The binder covers a largely helical face of a winged helix DNA-binding domain-containing protein from Acidithiobacillus. Leucine, methionine, alanine and proline side chains make much of this surface nonpolar, and acidic residues lie along its edges. The binder is a 68-residue minibinder with three helices. Every structure here, and every gain, loss or tie, is estimated by computation rather than measured.

Target sequence: MQFTLPEIDNLIHAPIRLAVMTVLNEVEWADFKWLQDITQASDGNLASHLRTLENARYIQVDKTFQGRRPQTRYAISDLGRSAYLHYLSEMDSFLTRKGNARQ

Starting binder sequence: MSEKKLFKKLEKRIKKYLKKNPDLAEEAFDFADKFAKKVKKKSKSEKSKKRARVIGYVIFIVLYEEKN

Co-folded model of the target and the binder:
């Protein structure tokens, strides 16, 4: 089946997941609290979105230590960064089509 | 295309979209500004704030288009 479909990556084309990818593109790593503060998502909702991104290999989850305390860190993967930048390039076309349709 | 050029192109597209949808401009700005400030607060980078503002507009527009 080769119908023409939008090339929008639906793993990123969701407000919370787009916000997460945006943050992780800007920093080396983030913890859950920081991502929650930025997204304003509930614990379960954010955890579900992070697992979706992890399952797609767009982000990496690293369990490490800050001193002797366990810490979970999230970082964008090379695959995730490439997908994120591609998504942004497709947003130019998306915004063009939606702007034209409202005329 | 470099990331810098991509964000610049996207910013220009957002401006064109908002010119065609002027009723959205104030709300879109408020949303994008709040998002960008949150990102800067954690990243402590003005460059990150500028990029996040562009994405804040994108998030707002995506939400708007899904409802309308």
């Amino acid at each position: 089946m080769q119908f023409t479909l939008p090339e929008i990556d639906n793993l990123i084309h969701a407000p919370i997941r787009l916000a997460v990818m945006t943050v992780l593109n800007e920093v080396e790593w983030a913890d859950f609290k920081w991502l929650q503060d930025i997204t304003q998502a509930s614990d379960g909702n954010l955890a579900s979105h992070l697992r979706t991104l992890e399952n797609a290999r767009y982000i990496q989850v690293d369990k490490t230590f800050q001193g002797r305390r366990p810490q979970t860190r999230y970082a964008i993967s090379d695959l995730g960064r490439s997908a994120y930048l591609h998504y942004l390039s497709e947003m130019d076309s998306f915004l063009t089509r939606k702007g034209n349709a409202r005329q | 295309m470099s990331e810098k050029k991509l964000f610049k192109k996207l910013e220009k597209r957002i401006k064109k979209y908002l010119k065609k949808n002027p009723d959205l401009a104030e709300e879109a700005f408020d949303f994008a500004d709040k998002f960008a400030k949150k990102v800067k607060k954690k990243s402590k980078s003005e460059k990150s704030k500028k990029r996040a503002r562009v994405i804040g507009y994108v998030i707002f527009i995506v939400l708007y288009e899904e409802k309308n």

In the starting model, binder helix 1 runs along the target from Leu85 to Gly99, helix 2 faces target Trp34 and Ile38, and helix 3 crosses target Pro15, Leu18 and Thr22. All mutations are in the binder. Each candidate is built from and compared with the reference, the best design so far, which is initially the starting binder.

Candidate 1, Glu3Pro + Ile14Met + Arg51Lys + Ile59Val, ranks far worse. The prediction cannot place it reliably on the target, so its new contacts are unknown. In the reference, Glu3 hydrogen-bonds to target Asn25, Arg51 pairs with target Glu26, and Ile59 covers target Pro15, Leu18 and Ala19. Proline may disturb the start of helix 1, and valine offers less nonpolar surface, but neither can be singled out.

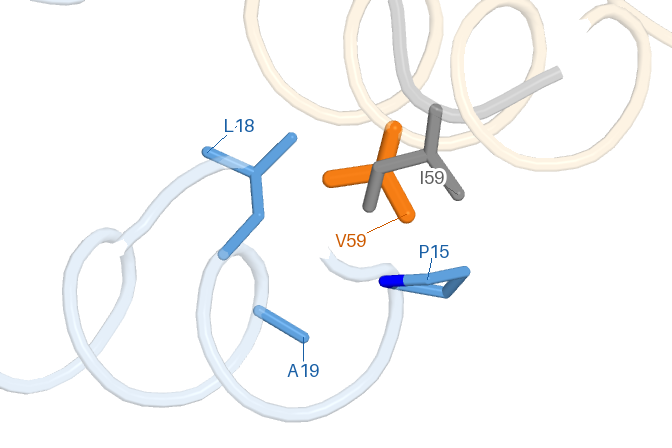
Ile59Val beside target Pro15, Leu18 and Ala19, with the old side chain gray, the new one orange and target residues blue, as in all the close-ups. Throughout, dashed lines are the polar contacts of just the one model drawn; only those that persist from model to model count as bonds in the text.

Candidate 2, Lys9Glu + Arg13Lys + Phe35Leu + Arg51Lys, scores far below the reference. Glu9 replaces a salt bridge to target Asp92 with a close approach of two negative charges. Leu35 keeps target Ile38 but loses the ring's contacts with Ala19 and Thr22. Both new lysines preserve the salt bridges of the arginines they replace, so repulsion and lost packing are the likelier costs.

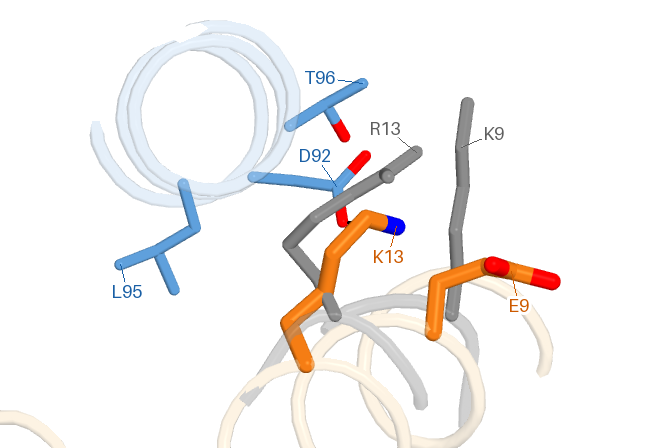
Arg13Lys and Lys9Glu with target Asp92, Leu95 and Thr96.

With Lys9Thr + Val39Arg + Glu65His, candidate 3 comes out far behind in the prediction. Thr9 is too short and neutral to keep the salt bridge to target Asp92. His65 gives up the glutamate's contacts with target Phe94 and Lys98 and its pairing with Arg102. Arg39 brings a charge next to nonpolar target Ile38 and only grazes it, offering little in return.

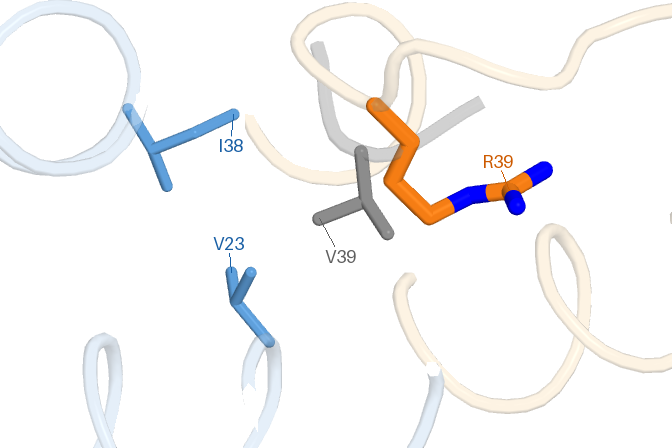
Val39Arg near target Val23 and Ile38.

Computed binding goes down sharply for candidate 4, Leu6Phe + Phe7Gln + Tyr17Lys + Glu65Asp. No dependable bound arrangement emerges. In the reference, Leu6 and Phe7 both lean on target Leu88, and Tyr17 lies against target Lys98 and Gly99. Enlarging one of the Leu88 partners while making the other polar could unseat helix 1, although there are no new contacts to confirm it.

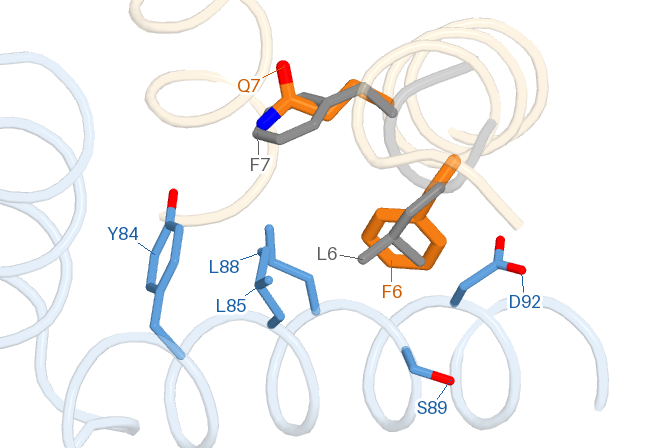
Leu6Phe and Phe7Gln with target Leu85, Leu88 and Ser89.

Candidate 5, Phe35Gln + Ile55Tyr + Leu63Phe, is far inferior by the score. Polar Gln35 loses target Ala19 and Thr22 and hardly reaches Ile38. Tyr55 retains target Thr22 and Leu88 but not Leu18, while Phe63 meets target Pro15 as leucine did. Binder helix 1 also loses contacts with target Leu88, Met91 and Leu95, suggesting that the central packing is disturbed.

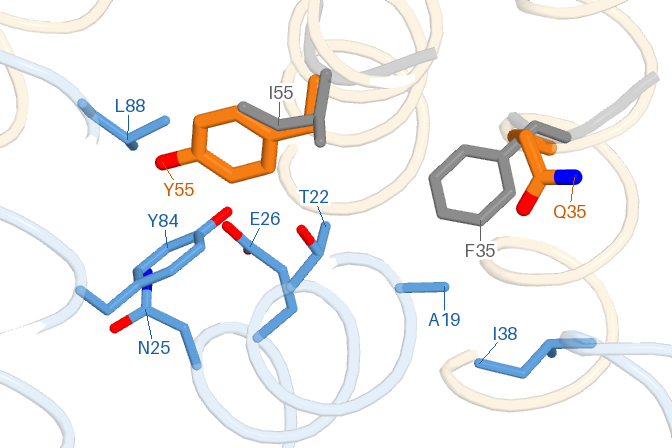
Ile55Tyr and Phe35Gln among target Ala19, Thr22, Ile38 and Leu88.

Candidate 6, Lys38Arg + Ile61Met + Val62Ile, ranks better. Lys38 simply rested against target Ile38, whereas arginine, with more hydrogen-bond donors, bonds to that residue's backbone and to target Gln40. The extra carbon of Ile62 adds target Pro15 to the existing His13 contact. Met61 has only a faint hold on target Leu95, and binder Lys42 gains a salt bridge to target Asp37. The additions plausibly outweigh the losses, which include binder Tyr17's contacts with target Lys98 and Gly99. All three mutations enter the reference.

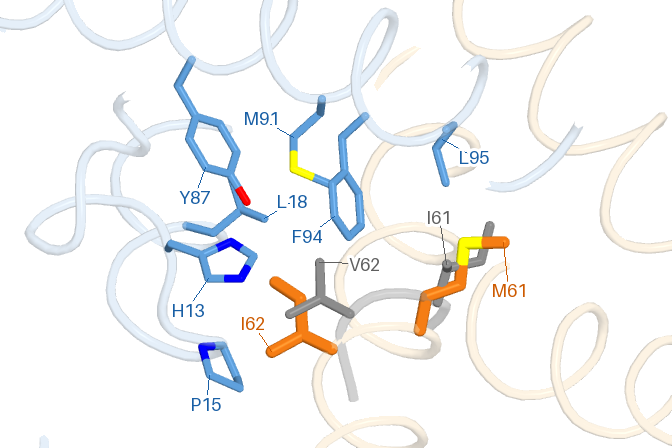
Val62Ile and Ile61Met with target His13, Pro15 and Leu95.

Glu3Gln + Ile14Lys + Glu65Lys puts candidate 7 below the reference. Gln3 keeps the hydrogen bond to target Asn25 and removes a like-charge approach to Glu26, which looks harmless. Lys65 trades a faint contact with target Lys98 for one with Phe94. Lys14 loses the isoleucine's marginal touch on target Leu95, and binder Arg13 also leaves that leucine. These modest shifts do not clearly explain the drop.

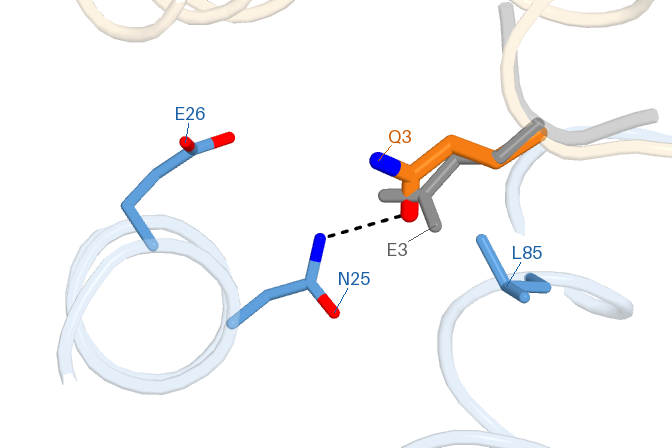
Glu3Gln beside target Asn25, Glu26 and Leu85.

For candidate 8, Glu3Met + Arg38Lys + Ile59Val, computed binding goes down. Met3 stays against target Leu85 but drops the hydrogen bond to Asn25. Lys38 bonds to the backbone of target Asp37 in place of Ile38 and no longer reaches Gln40. The smaller Val59 loses target Ala19. Each position gives up a partner, so the cost may be shared.

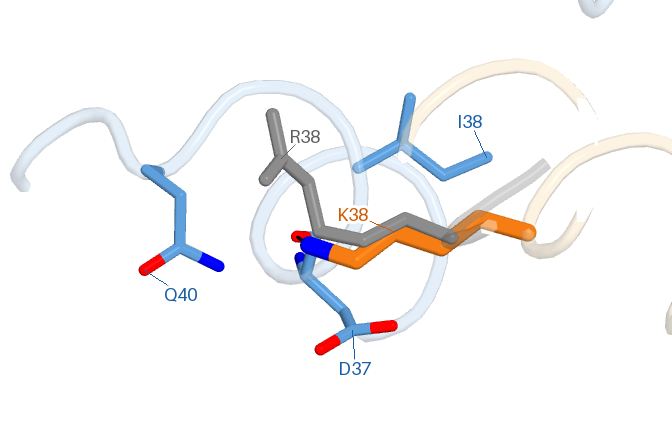
Arg38Lys with target Asp37, Ile38 and Gln40.

Candidate 9, Lys9Ser + Lys42Tyr + Leu63Met + Glu65Asp, comes out ahead in the prediction. The biggest change in contacts is at position 42. Tyrosine surrenders the salt bridge to target Asp37 but keeps Trp34 and Ile38, adds Val27 and Ala30, and hydrogen-bonds to the backbone of Trp29. A ring with a polar tip seems well suited to this nonpolar patch bordered by loop backbone.

Ser9 holds target Asp92 by a hydrogen bond in place of a salt bridge, Met63 stays on target Pro15, and Asp65 now meets target Gln2 and Phe3. The credit belongs to the set, and all four mutations are carried into the reference.

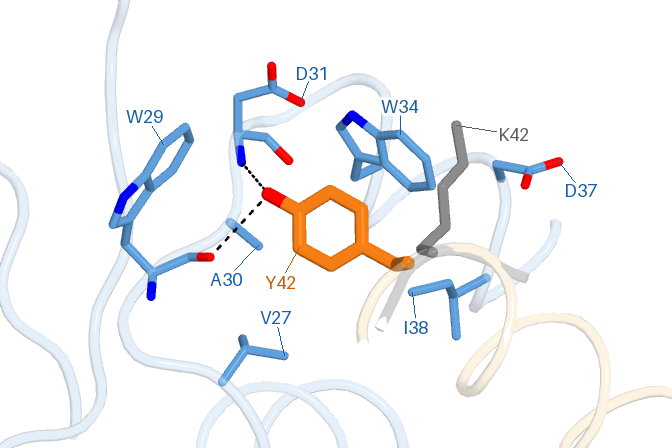
Lys42Tyr with target Val27, Trp29, Ala30, Trp34 and Ile38.

Candidate 10, Ser9Lys + Val39Phe + Asp65Glu, is inferior by the score. Lys9 restores the salt bridge to target Asp92, and Glu65 leaves target Gln2 and Phe3 to pair with Lys98. Phe39 reaches target Thr22, Val23, Glu26 and Ile38, where valine made little contact. Binder Leu10 does lose target Asp92, but the added contacts otherwise look favorable and leave the result unexplained.

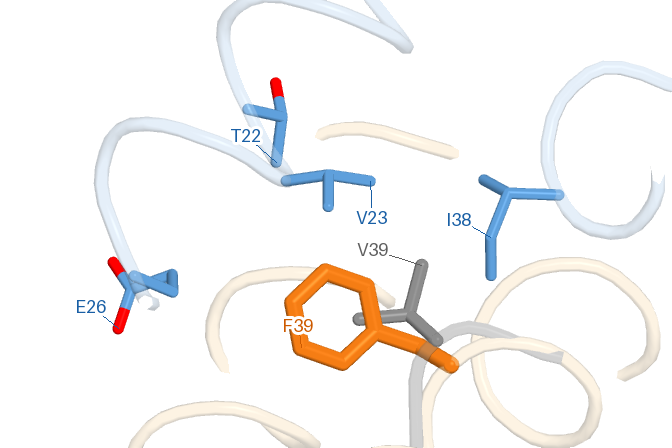
Val39Phe among target Thr22, Val23, Glu26 and Ile38.

Candidate 11 carries Lys20Ile + Ser48Gln + Arg51Val + Ile55Phe and ranks far worse. Val51 cannot form the salt bridge to target Glu26, and Gln48 bonds to that residue's backbone. Ile20 loses the hydrogen bond to target Gly99. Phe55 exchanges target Leu18 for Tyr84. Tyrosine at this position also lost Leu18, which suggests that a ring does not settle into the space isoleucine occupies.

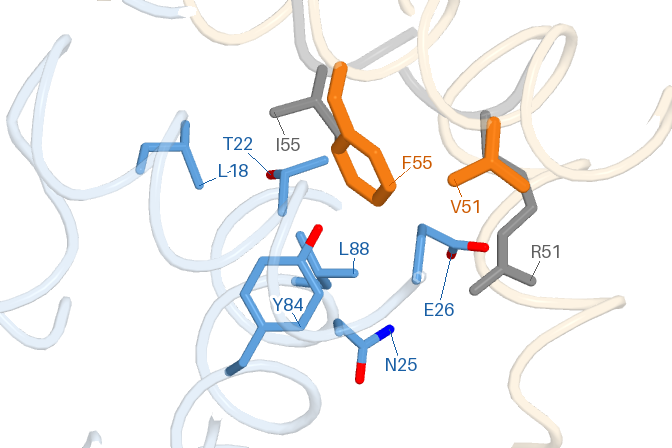
Ile55Phe and Arg51Val with target Leu18, Thr22, Glu26 and Tyr84.

Tyr17Phe + Ile55Val + Val58Ile + Asp65Glu leaves candidate 12 about level with the reference, which is retained. Phe17 touches target Met1 as tyrosine did, and Val55 keeps target Leu18, Thr22 and Leu88. Ile58 holds target Leu18 but loses Met91, while Glu65 shifts to backbone hydrogen bonds with target Met1 and Gln2. The central positions appear to tolerate this exchange of small branched side chains.

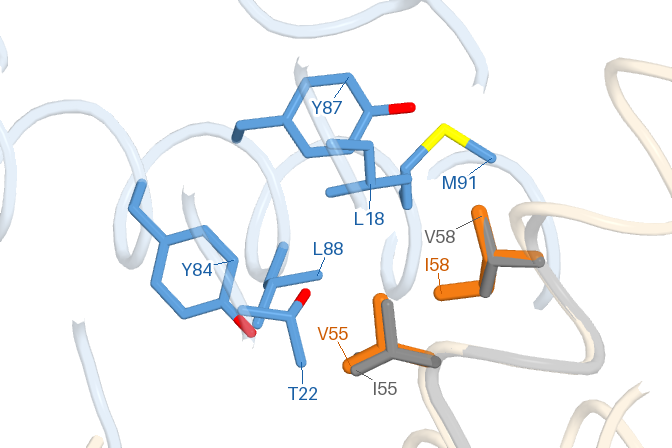
Ile55Val and Val58Ile with target Leu18, Thr22, Leu88 and Met91.

Computed binding falls steeply in candidate 13, Leu10Phe + Phe35Met + Lys41Leu. Phe10 adds target Leu95 but loses a backbone hydrogen bond to Asp92. Met35 retains only target Ala19, giving up Thr22 and Ile38. Leu41 loses both the lysine's contact with target Trp34 and its salt bridge to Asp37. With binder Arg38 also losing its bond to the backbone of target Ile38, a loosened helix 2 is a plausible cause.

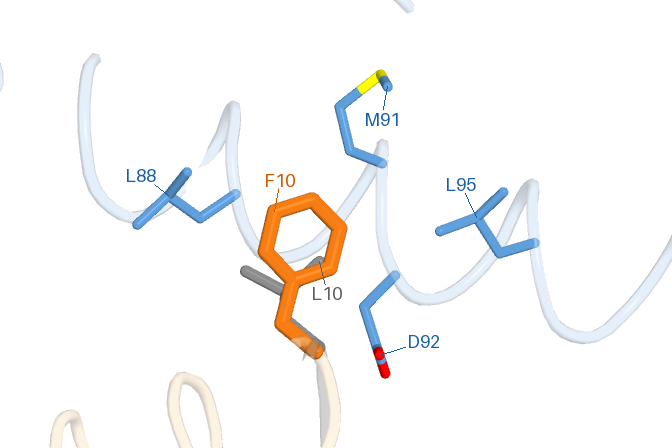
Leu10Phe beside target Leu88, Met91, Asp92 and Leu95.

Candidate 14, Ser9Asn + Leu10His + Lys16Asn + Met63Phe, scores below the reference. Asn9 loses the hydrogen bond to target Asp92, and Asn16 drops the lysine's slight contact with target Gly99 and Asn100. Phe63 stays on target Pro15. His10 bonds to the backbone of target Leu88, but it sets a polar ring among Leu88, Met91 and Leu95, where shedding water may be costly. Binder Glu3 also loses its bond to target Asn25.

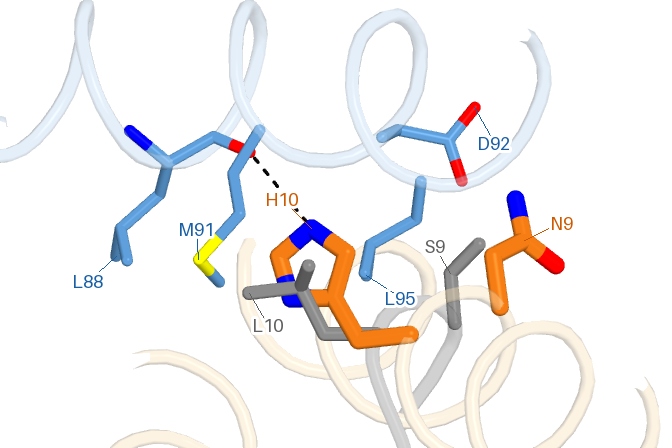
Leu10His and Ser9Asn with target Leu88, Met91, Asp92 and Leu95.

Candidate 15, Phe35His + Val39Leu + Ser48His + Glu66Asp, comes out behind. His35 only skims target Ala19 and Ile38 and leaves Thr22, so a smaller, polar ring seems a poor substitute for phenylalanine. His48 loses the hydrogen bond to target Glu26, and the shorter Asp66 loses target Pro15. Leu39 makes firmer contact with target Ile38, apparently too little to compensate.

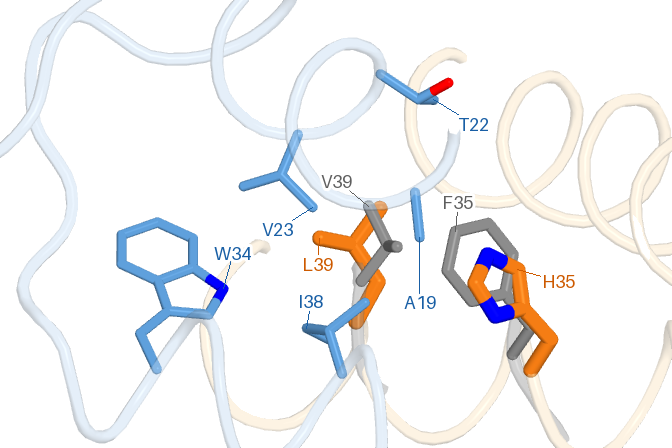
Phe35His and Val39Leu near target Ala19, Thr22 and Ile38.

With Tyr42Met + Ile59Gln + Ile62Thr + Glu66Lys, candidate 16 ranks far worse. Met42 keeps target Trp34 and Ile38 but loses Val27, Ala30 and the bond to Trp29. Gln59 trades packing against target Pro15 and Ala19 for a hydrogen bond to the Pro15 backbone. Thr62 retains only target His13, and Lys66 also leaves Pro15. Two nonpolar patches lose cover together, which probably accounts for the size of the fall.

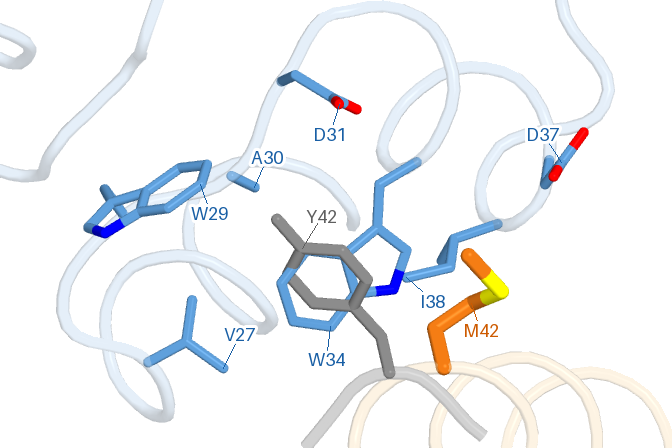
Tyr42Met with target Val27, Trp29, Ala30, Trp34 and Ile38.

Candidate 17, Glu3Phe + Arg51Glu + Ile62Lys, is far inferior by the score. Phe3 spreads over target Asn25, Arg81, Tyr84, Leu85 and Leu88, but without the hydrogen bond to Asn25. Glu51 turns attraction to target Glu26 into repulsion. Lys62 loses target Phe3 and brings a charge beside His13 and Pro15. The unfavorable charges seem to outweigh any benefit from the new ring.

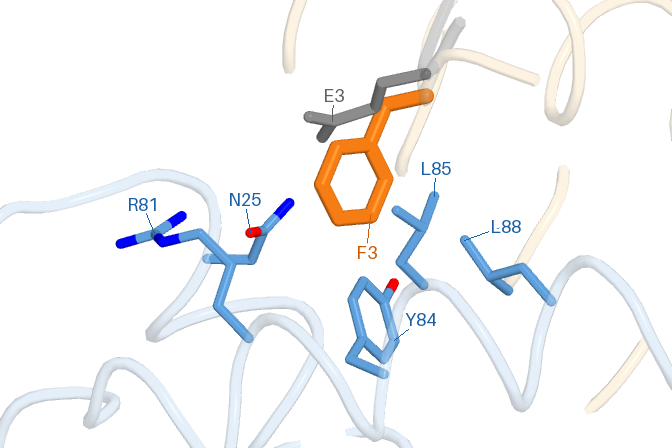
Glu3Phe among target Asn25, Arg81, Tyr84, Leu85 and Leu88.

Leu6Tyr + Phe7Asp + Asp65Lys sends computed binding far down in candidate 18. Tyr6 moves from target Leu88, Ser89 and Asp92 to Leu85 alone. Asp7 makes no lasting contact with the target, and Lys65 lets go of target Gln2 and Phe3. Target Leu88 thus loses both of these nonpolar partners, supporting the reading of candidate 4, though positions 6 and 7 again change together.

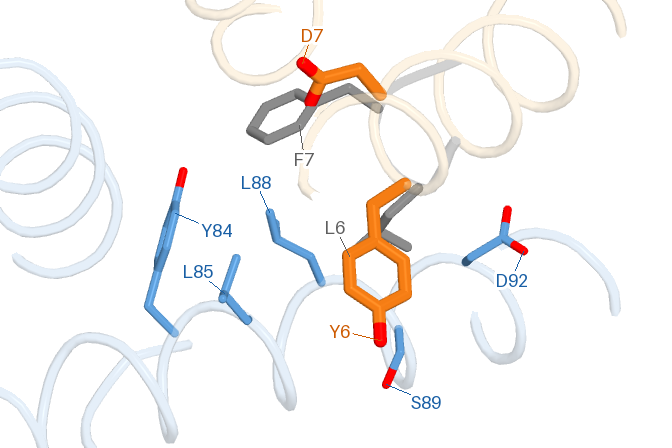
Leu6Tyr and Phe7Asp with target Leu85, Leu88, Ser89 and Asp92.

Candidate 19, Glu3Phe + Arg38Trp + Val58Glu, ranks worse. Here Phe3 touches only target Leu85. Trp38 lies against target Asp37 and Ile38 without the arginine's backbone hydrogen bonds or its reach to Gln40. Glu58 gains a hydrogen bond to target Tyr87 but puts a carboxylate against Leu18 and Met91, a setting that probably suits valine better.

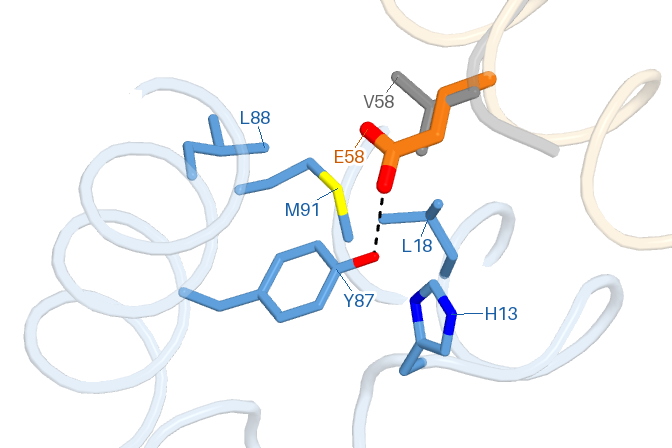
Val58Glu beside target Leu18, Tyr87 and Met91.

The best design overall is candidate 9, which ranks far better than the start and has a confidently predicted interface. It carries Lys9Ser + Lys38Arg + Lys42Tyr + Ile61Met + Val62Ile + Leu63Met + Glu65Asp.

Final binder sequence: MSEKKLFKSLEKRIKKYLKKNPDLAEEAFDFADKFAKRVKKYSKSEKSKKRARVIGYVIFMIMYDEKN

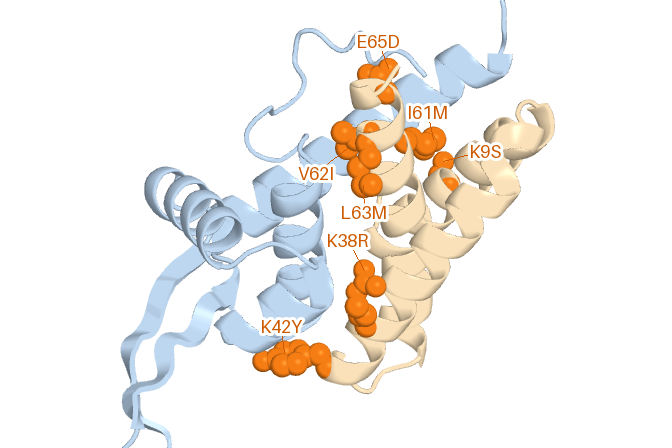
The whole final complex, with the target pale blue, the binder pale orange and side chains that differ from the start as orange spheres.

Because mutations always come in groups, the preferences at individual positions are inferences. The predictions favor a closely fitted nonpolar center: binder Leu6, Phe7 and Leu10 around target Leu88, isoleucine or valine at binder positions 55 and 58 against target Leu18, and isoleucines at 59 and 62 over target Pro15. On helix 2 they favor Phe35 spanning target Ala19, Thr22 and Ile38, and Tyr42 both covering the patch by target Trp34 and bonding to the Trp29 backbone.

At the rim, they favor donors and positive charges facing the target's acids and exposed backbone: binder Ser48 and Arg51 at target Glu26, Arg38 and Lys41 near target Asp37, and Ser9 at target Asp92. The changes to avoid, by these predictions, are acids facing target Glu26 or Asp92, polar or charged side chains in the nonpolar center, rings at binder positions 6, 10 or 55, and giving up Phe35. Extra contacts alone, such as those of a larger residue at binder position 39, do not ensure a better predicted result.